The target is cell shape determination protein CcmA from Bacteroidales.

Target sequence: MFFRKKKKVRYESDEEVQVDAFINLPTKTTITGDLRAERAVRVDCDFKGNIVTTERVVISREGRVEGNVKCSSALISGRVRGNIVALEALTLQVPAHIKGNILTKNIYIEPGVVIDGVYKIIEDKSYIVSRDKKNY

Starting nanobody, numbered sequentially rather than by an antibody scheme: QVQLVESGGGLVQAGGSLRLSCAASGSISNANNVGWYRQAPGKQRELVAAILMLDVIKYADSVKGRFTISRDNAKNTVYLQMNSLKPGDTAVYYCNLERWRPGPIDDYWGQGTQVTVSS

Backbone model:
């Protein structure tokens, strides 16, 4: 079961101001289901389902995701079996293992990361430029 | 092998609307990208709108706010609703479908439909 938590901080003016919080999915946990959020998500658990957030996703060395991930940016050191969309940036660090396709504007891949799939860069320009495969 | 057939083009006055359809001979539900491109005489083919992986939608700046891409997976059809048409939108419009798999990317194109916008 997933839920979003907001922290409230009082100031001397008695006006409530919400402080951004993130969703922490801890180790030694198995979750089955979809997560939709407007908060950053850290995955240290075994997660089976899709993760969709407008913010950042961090998948630690302990994290495993079996499903799709859609986010603004991601830092992944764990395992993902599914497709990843990181609209702004994706960083893959060892010992990350990705099985699926990747779409992002910027990608950094540390040497030793395993990708079993295709990655493609989102460009601001048209996709009408010929690729080597299609010119044969 | 997937065949793509565009329809819905024609002659329209500036400010008018058209809806393009692209019928696919096979399933589009597993396509990584589907989209519309256009080519005016003497110009290179350019992206108009695309539905990318996990429903990321991209529009060319020149059509943003005026054009809407959508799809109906049950009918294997991709649509382009074109509103507030301008003479600069005159072009042949092509439907495109990409499937990503290990090795070559499958890349399919229709034969195009003409859109002409008169002043």
């Amino acid at each position: 079961m997933f839920f979003r938590k907001k922290k409230k901080v009082r100031y001397e003016s008695d006006e409530e101001v919400q402080v951004d919080a993130f969703i922490n999915l801890p180790t030694k946990t198995t979750i089955t289901g979809d997560l939709r959020a407007e908060r950053a998500v850290r995955v240290d658990c075994d997660f089976k389902g899709n993760i969709v957030t407008t913010e950042r996703v961090v998948i630690s060395r302990e994290g495993r995701v079996e499903g799709n991930v859609k986010c603004s940016s991601a830092l992944i050191s764990g395992r993902v079996r599914g497709n990843i969309v990181a609209l702004e940036a994706l960083t893959l660090q060892v010992p990350a293992h990705i099985k699926g396709n990747i779409l992002t504007k910027n990608i950094y891949i540390e040497p030793g990361v395993v990708i079993d799939g295709v990655y493609k860069i989102i460009e601001d320009k048209s996709y009408i430029v010929s690729r080597d495969k299609k010119n044969y | 092998q997937v065949q793509l057939v565009e329809s819905g083009g024609g002659l329209v006055q500036a400010g008018g609307s058209l809806r393009l359809s692209c019928a696919a001979s096979g399933s589009i539900s597993n396509a990584n990208n589907v989209g519309w491109y256009r080519q005016a005489p003497g110009k290179q083919r350019e992206l108009v709108a695309a539905i990318l992986m996990l429903d990321v939608i991209k529009y060319a700046d020149s059509v943003k706010g005026r054009f809407t891409i959508s799809r109906d997976n049950a009918k294997n059809t991709v649509y382009l609703q074109m509103n507030s048409l301008k003479p600069g939108d005159t072009a042949v419009y092509y439907c495109n479908l990409e499937r990503w798999r290990p090795g070559p990317i499958d890349d399919y194109w229709g034969q195009g439909t003409q859109v002409t916008v008169s002043s």

Every structure and binding outcome here is a prediction from a modelled interface, not a measurement.

Should I expect L52F to leave predicted binding intact, or change it?

Prediction: Change it, for the better. In the binder's CDR2, Leu52 rests against target Leu103. Phe52 keeps that contact and adds target Tyr127, so the larger ring probably covers more hydrophobic surface. The pose shifts, and binder Glu98 loses its salt bridge to target Lys120. This variant becomes the parent sequence for the next round.

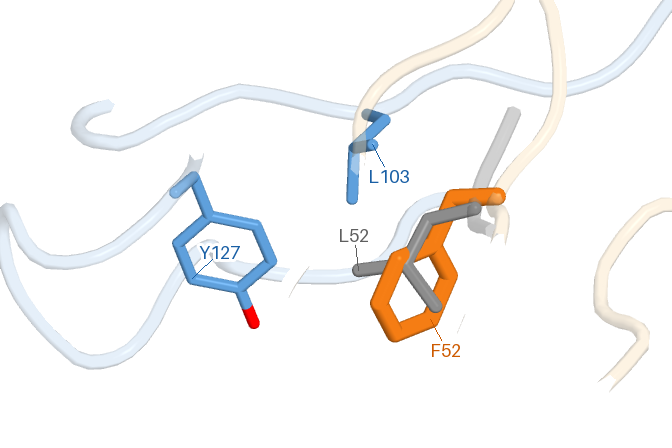
L52F beside target Leu103 and Tyr127, with the old side chain gray, the new orange and target residues blue. These views use one predicted model apiece and draw its polar contacts as dashes; the description keeps to bonds found in a majority of the models.

Judge the W100Q variant: does modelled binding drop?

Prediction: Yes, sharply. In CDR3, Trp100 lies against target Asn101, Val118 and Lys120, with a backbone hydrogen bond to Asn101. Glutamine keeps only Val118, suggesting that this patch needs a broad ring. Binder Glu98 regains its salt bridge, but that does not compensate. Trp100 stays.

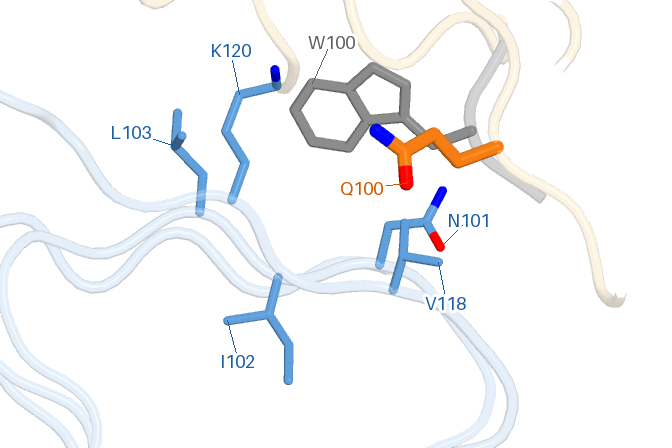
W100Q near target Asn101, Val118 and Lys120.

Does K58R sacrifice predicted binding strength?

Prediction: No, strength is roughly preserved. CDR2's Lys58 leans on target Tyr127, whereas arginine, in a shifted pose, only grazes target Ile122, Glu123 and Asp124. Neither long, positive side chain seems to offer an advantage, and the parent sequence stands.

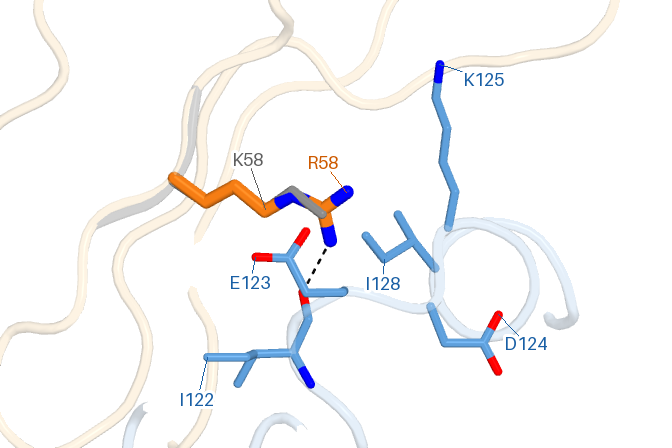
K58R near target Ile122, Glu123 and Asp124.

Is the K58Y variant expected to be a stronger binder?

Prediction: No, it is much weaker. Tyrosine contacts target Ser126 instead of Tyr127, and binder Glu98 recovers its salt bridge. A rigid ring may fit poorly here, though the contacts hardly explain so large a loss. Lys58 is kept.

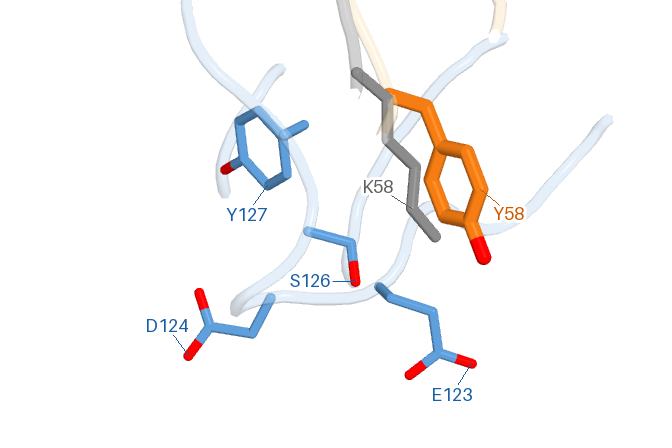
K58Y near target Ser126 and Tyr127.

Is N32D+L54F+K58N+I105L predicted to bind worse than the parent sequence?

Prediction: Yes, far worse. Phe54 adds target Val52 and Val69 but loses Leu54's backbone hydrogen bond to target Lys70. The other new residues make little or no contact. The pose moves, pulling binder Met53 off target Asn101, Ile102 and Leu103. No single replacement can be blamed, and none is kept.

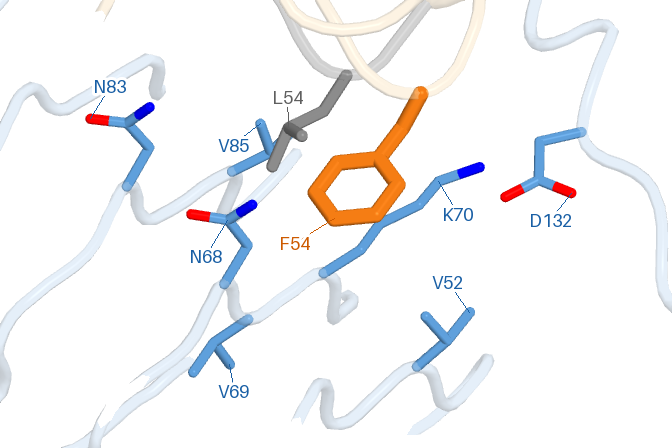
L54F among target Val52, Asn68, Val69, Lys70 and Val85.

Should I expect Y59K to preserve modelled binding, or change it?

Prediction: Preserve it, more or less. Binder Tyr59 touches target Ile128, while lysine finds no stable partner as the pose shifts. That contact appears dispensable in this parent sequence, which nevertheless keeps Tyr59.

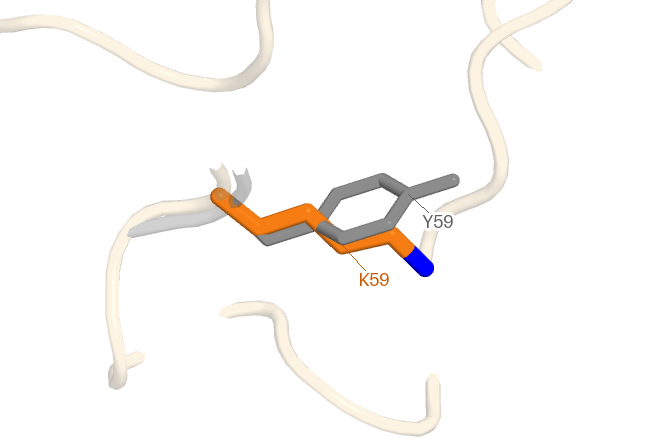
Y59K, with no target residue close enough to draw.

Judge F52W+L54I+D55N+V56A: does predicted binding drop?

Prediction: Yes, steeply. The pose changes, and Trp52 trades target Tyr127 for Ile122. Ile54 loses the backbone hydrogen bond to target Lys70, which Asn55 takes up while leaving target Ser130. Val56 sits against target Val85, Leu87, Leu103 and Tyr127, but alanine reaches only Lys70. Uncovering that hydrophobic patch plausibly contributes, and the set is discarded.

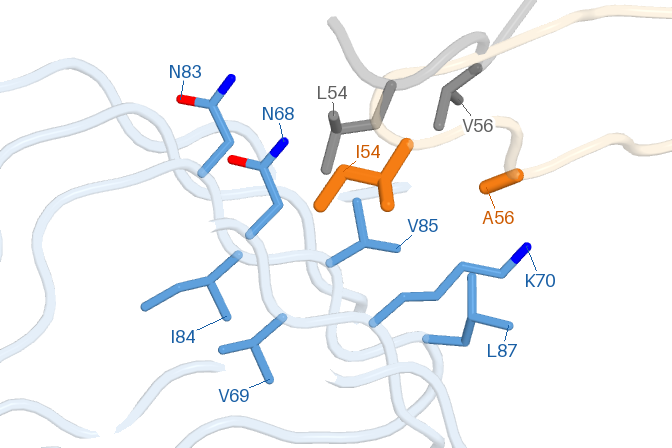
L54I and V56A near target Lys70, Val85 and Leu87.

Does N30S+F52L sacrifice computed binding strength?

Prediction: Yes, strength is lost. Binder position 30 has no lasting contact either way. Returning to Leu52 gives up target Tyr127, and in the shifted pose binder Val56 leaves target Leu103. This agrees with the first round, and the parent sequence is retained.

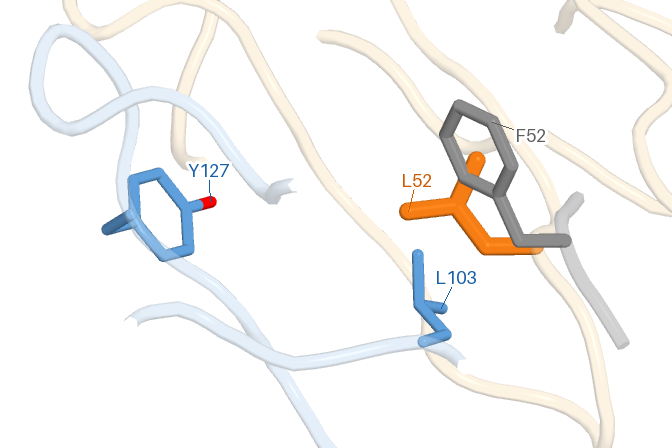
F52L beside target Leu103 and Tyr127.

Is D55A+P102E expected to be a stronger binder?

Prediction: No, it is far weaker. In the parent sequence, Asp55 pairs backbones with target Ser130, and Pro102 touches target Gly117. The variant cannot be placed reliably, so its contacts offer no explanation. Neither replacement is kept.

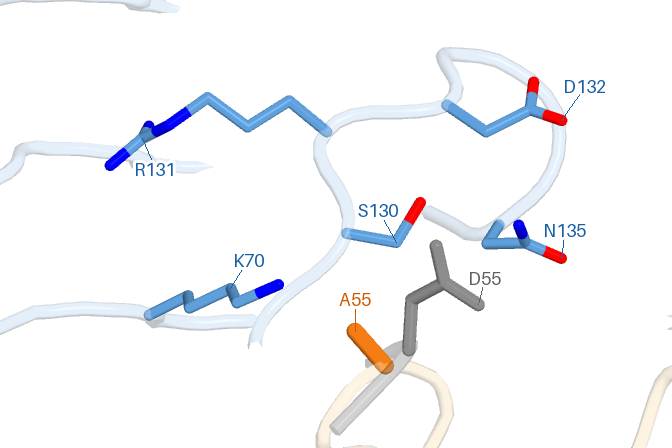
D55A overlaid on the parent's pose, near target Lys70, Ser130 and Arg131.

Is L54D+P102L predicted to bind worse than the parent sequence?

Prediction: Yes, much worse. Binder Leu54 nestles against target Asn68, Lys70 and Val85, where burying a charge could be costly. However, binder Pro102 is again replaced and no trustworthy pose emerges, leaving the cause open. Both replacements are dropped.

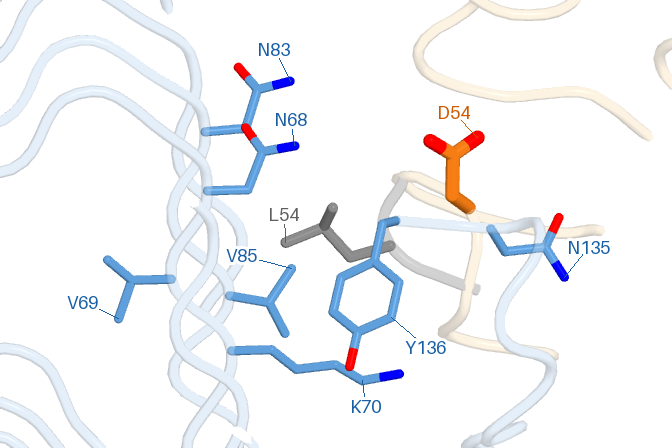
L54D overlaid on the parent's pose, near target Asn68, Lys70 and Val85.

Should I expect K58N+P104G to leave predicted binding intact, or change it?

Prediction: Change it, for the better. Where Lys58 only leans on target Tyr127, Asn58 hydrogen-bonds to target Ser126 and the Tyr127 backbone and touches Ile128. Binder Ile57 and Tyr59 gain backbone hydrogen bonds to target Val129 and Tyr127, as in paired strands. Gly104 merely brushes target Val118, while Pro104 has no stable contact.

Asparagine's short amide looks like the main contributor, but it is never tested alone and makes no such bonds in the fifth round. Both replacements enter the parent sequence.

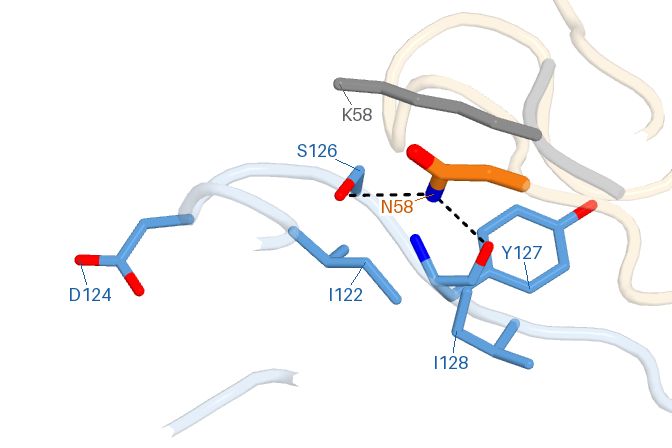
K58N beside target Ser126, Tyr127 and Ile128.

Judge the N33T variant: does modelled binding drop?

Prediction: Yes, it drops. Either residue at this CDR1 position only skims target Lys120, but binder Trp100 loses its backbone hydrogen bond to target Asn101. Asn33 may help indirectly by positioning CDR3, and it stays.

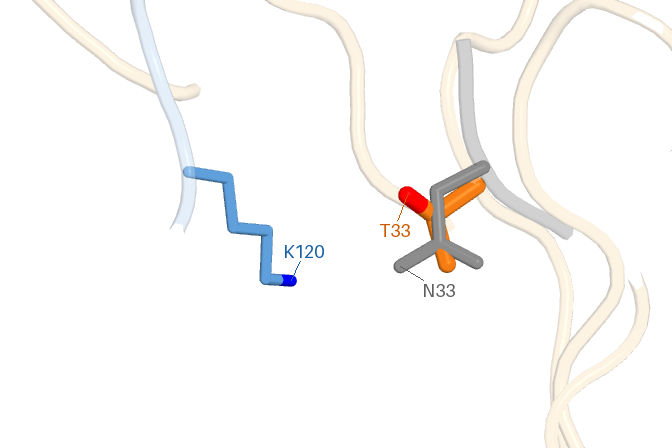
N33T near target Lys120.

Does N30D+I57L+G104Y+I105V sacrifice predicted binding strength?

Prediction: No, strength improves. Leu57 keeps Ile57's backbone pairing with target Val129 and adds packing against Val129 and Arg131, perhaps because it branches farther from the backbone. As before, binder position 30 has no lasting contact, 104 grazes target Val118, and 105 rests on it. Leu57 is the likeliest contributor, though not isolated, and all four carry forward.

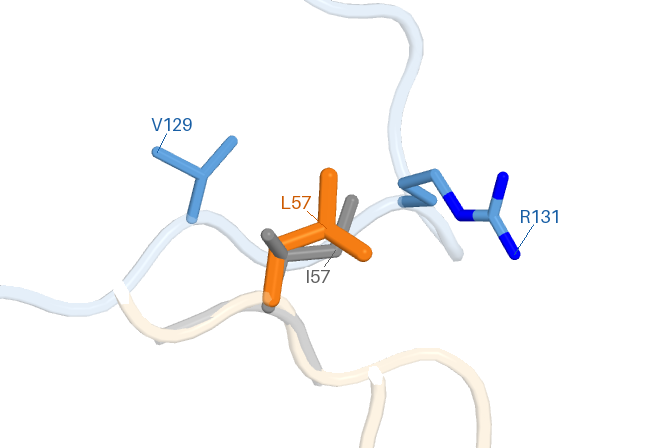
I57L beside target Val129 and Arg131.

Is L54F+L57I expected to be a stronger binder?

Prediction: No, it is far weaker. Phe54 again gains target Val69 while losing the hydrogen bond to target Lys70, and binder Val56 leaves target Val85. Ile57 retains its backbone pairing but not the packing against target Val129 and Arg131. Either replacement could be responsible, and both leucines stay.

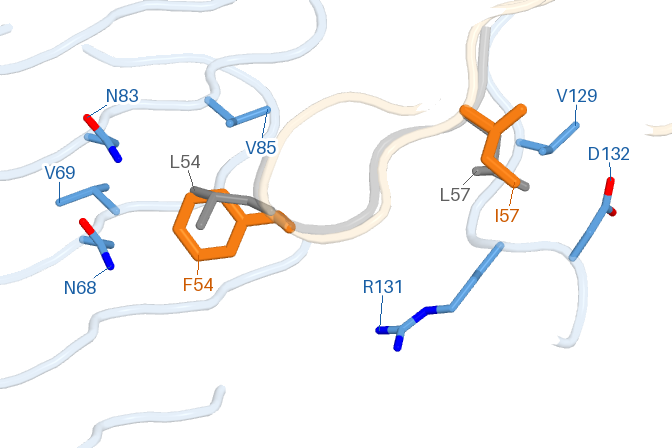
L54F and L57I with target Val69, Val85, Val129 and Arg131.

Is N33G+D55S+L57I+N58F predicted to bind worse than the parent sequence?

Prediction: Yes, by a wide margin. Ser55 forfeits Asp55's salt bridge and backbone bond to target Arg131, and Ile57 leaves target Val129. Phe58 exchanges Asn58's hydrogen bonds for contact with target Ile122 and Asp124, while binder Tyr59 detaches from target Tyr127. Binder position 33 has no stable contact either way. The strand pairing appears to come apart, and the set is rejected.

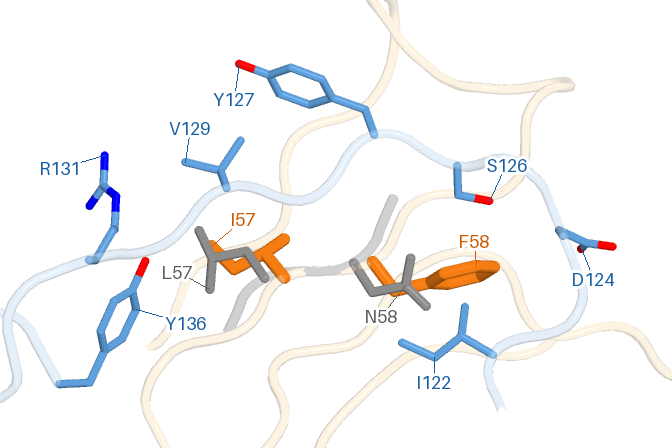
N58F and L57I with target Ile122, Asp124, Tyr127 and Val129.

Should I expect V56Y+Y59F to leave modelled binding intact, or change it?

Prediction: Change it, much for the worse. Tyr56 keeps valine's contacts with target Val85, Leu87 and Leu103 but swaps Ile128 for Ile122. The pose shifts, Phe59 loses Tyr59's hold on target Tyr127 and Val129, and binder Leu57 and Asn58 lose hydrogen bonds. Bulk at binder position 56 may pry the strands apart, although the missing hydroxyl at 59 could also matter. Neither replacement is kept.

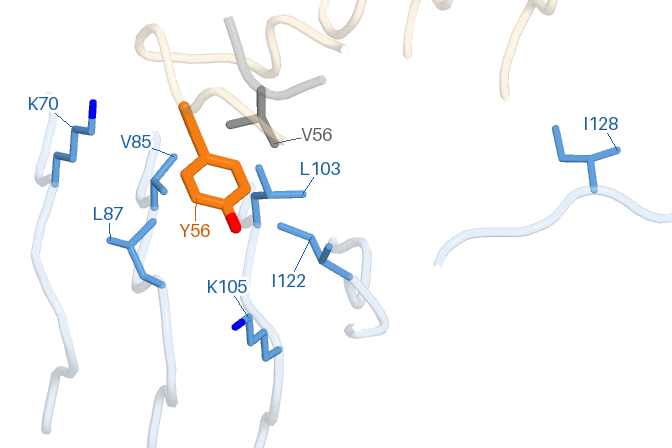
V56Y among target Val85, Leu87, Leu103, Ile122 and Ile128.

Judge F52T+L54M+D55N+L57N: does predicted binding drop?

Prediction: Yes, heavily. Smaller polar residues replace binder Phe52 and Leu57, which cover target Leu103 and Val129. Asn55 lacks the charge that pairs with target Arg131, and Met54 alters the side chain facing target Val85. Any of these could hurt, but without a dependable pose the cause is uncertain. The parent sequence stands.

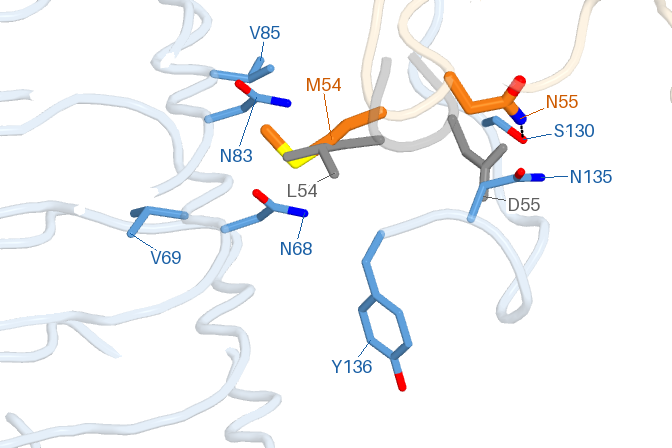
L54M and D55N near target Asn68, Val85 and Ser130.

The best design overall is N30D+L52F+I57L+K58N+P104Y+I105V, predicted to bind far better than the starting nanobody through a confidently modelled interface.

Final sequence: QVQLVESGGGLVQAGGSLRLSCAASGSISDANNVGWYRQAPGKQRELVAAIFMLDVLNYADSVKGRFTISRDNAKNTVYLQMNSLKPGDTAVYYCNLERWRPGYVDDYWGQGTQVTVSS

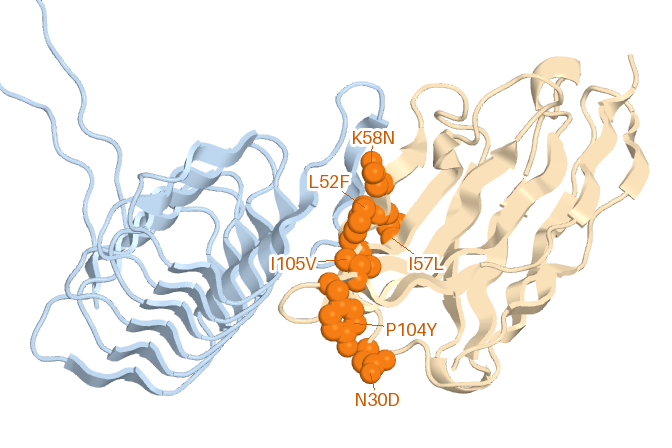
The final complex, with the target pale blue, the binder pale orange and side chains that differ from the start as orange spheres.

The predictions favor a binder whose CDR2 combines hydrophobic packing with strand pairing. Aromatic Phe52 and aliphatic Met53, Leu54 and Val56 cover the target surface around Val85, Leu87 and Leu103. Binder Asp55, Leu57, Tyr59 and framework Asp61 pair backbones with target Arg131, Val129, Tyr127 and Lys125, respectively. That pairing appears best supported by an acid at 55, leucine at 57 and a short amide at 58. In CDR3, the predictions favor Trp100's broad ring against target Asn101, Val118 and Lys120. Binder Glu98 also forms a salt bridge to Lys120, but that bridge appears in poorer variants too.

The predictions argue against glutamine at binder position 100, threonine at 33 and aromatic rings at 58. With less certainty, because the replacements come in groups, they also disfavor replacing Leu54, Asp55 or Pro102, or making Val56 smaller or bulkier.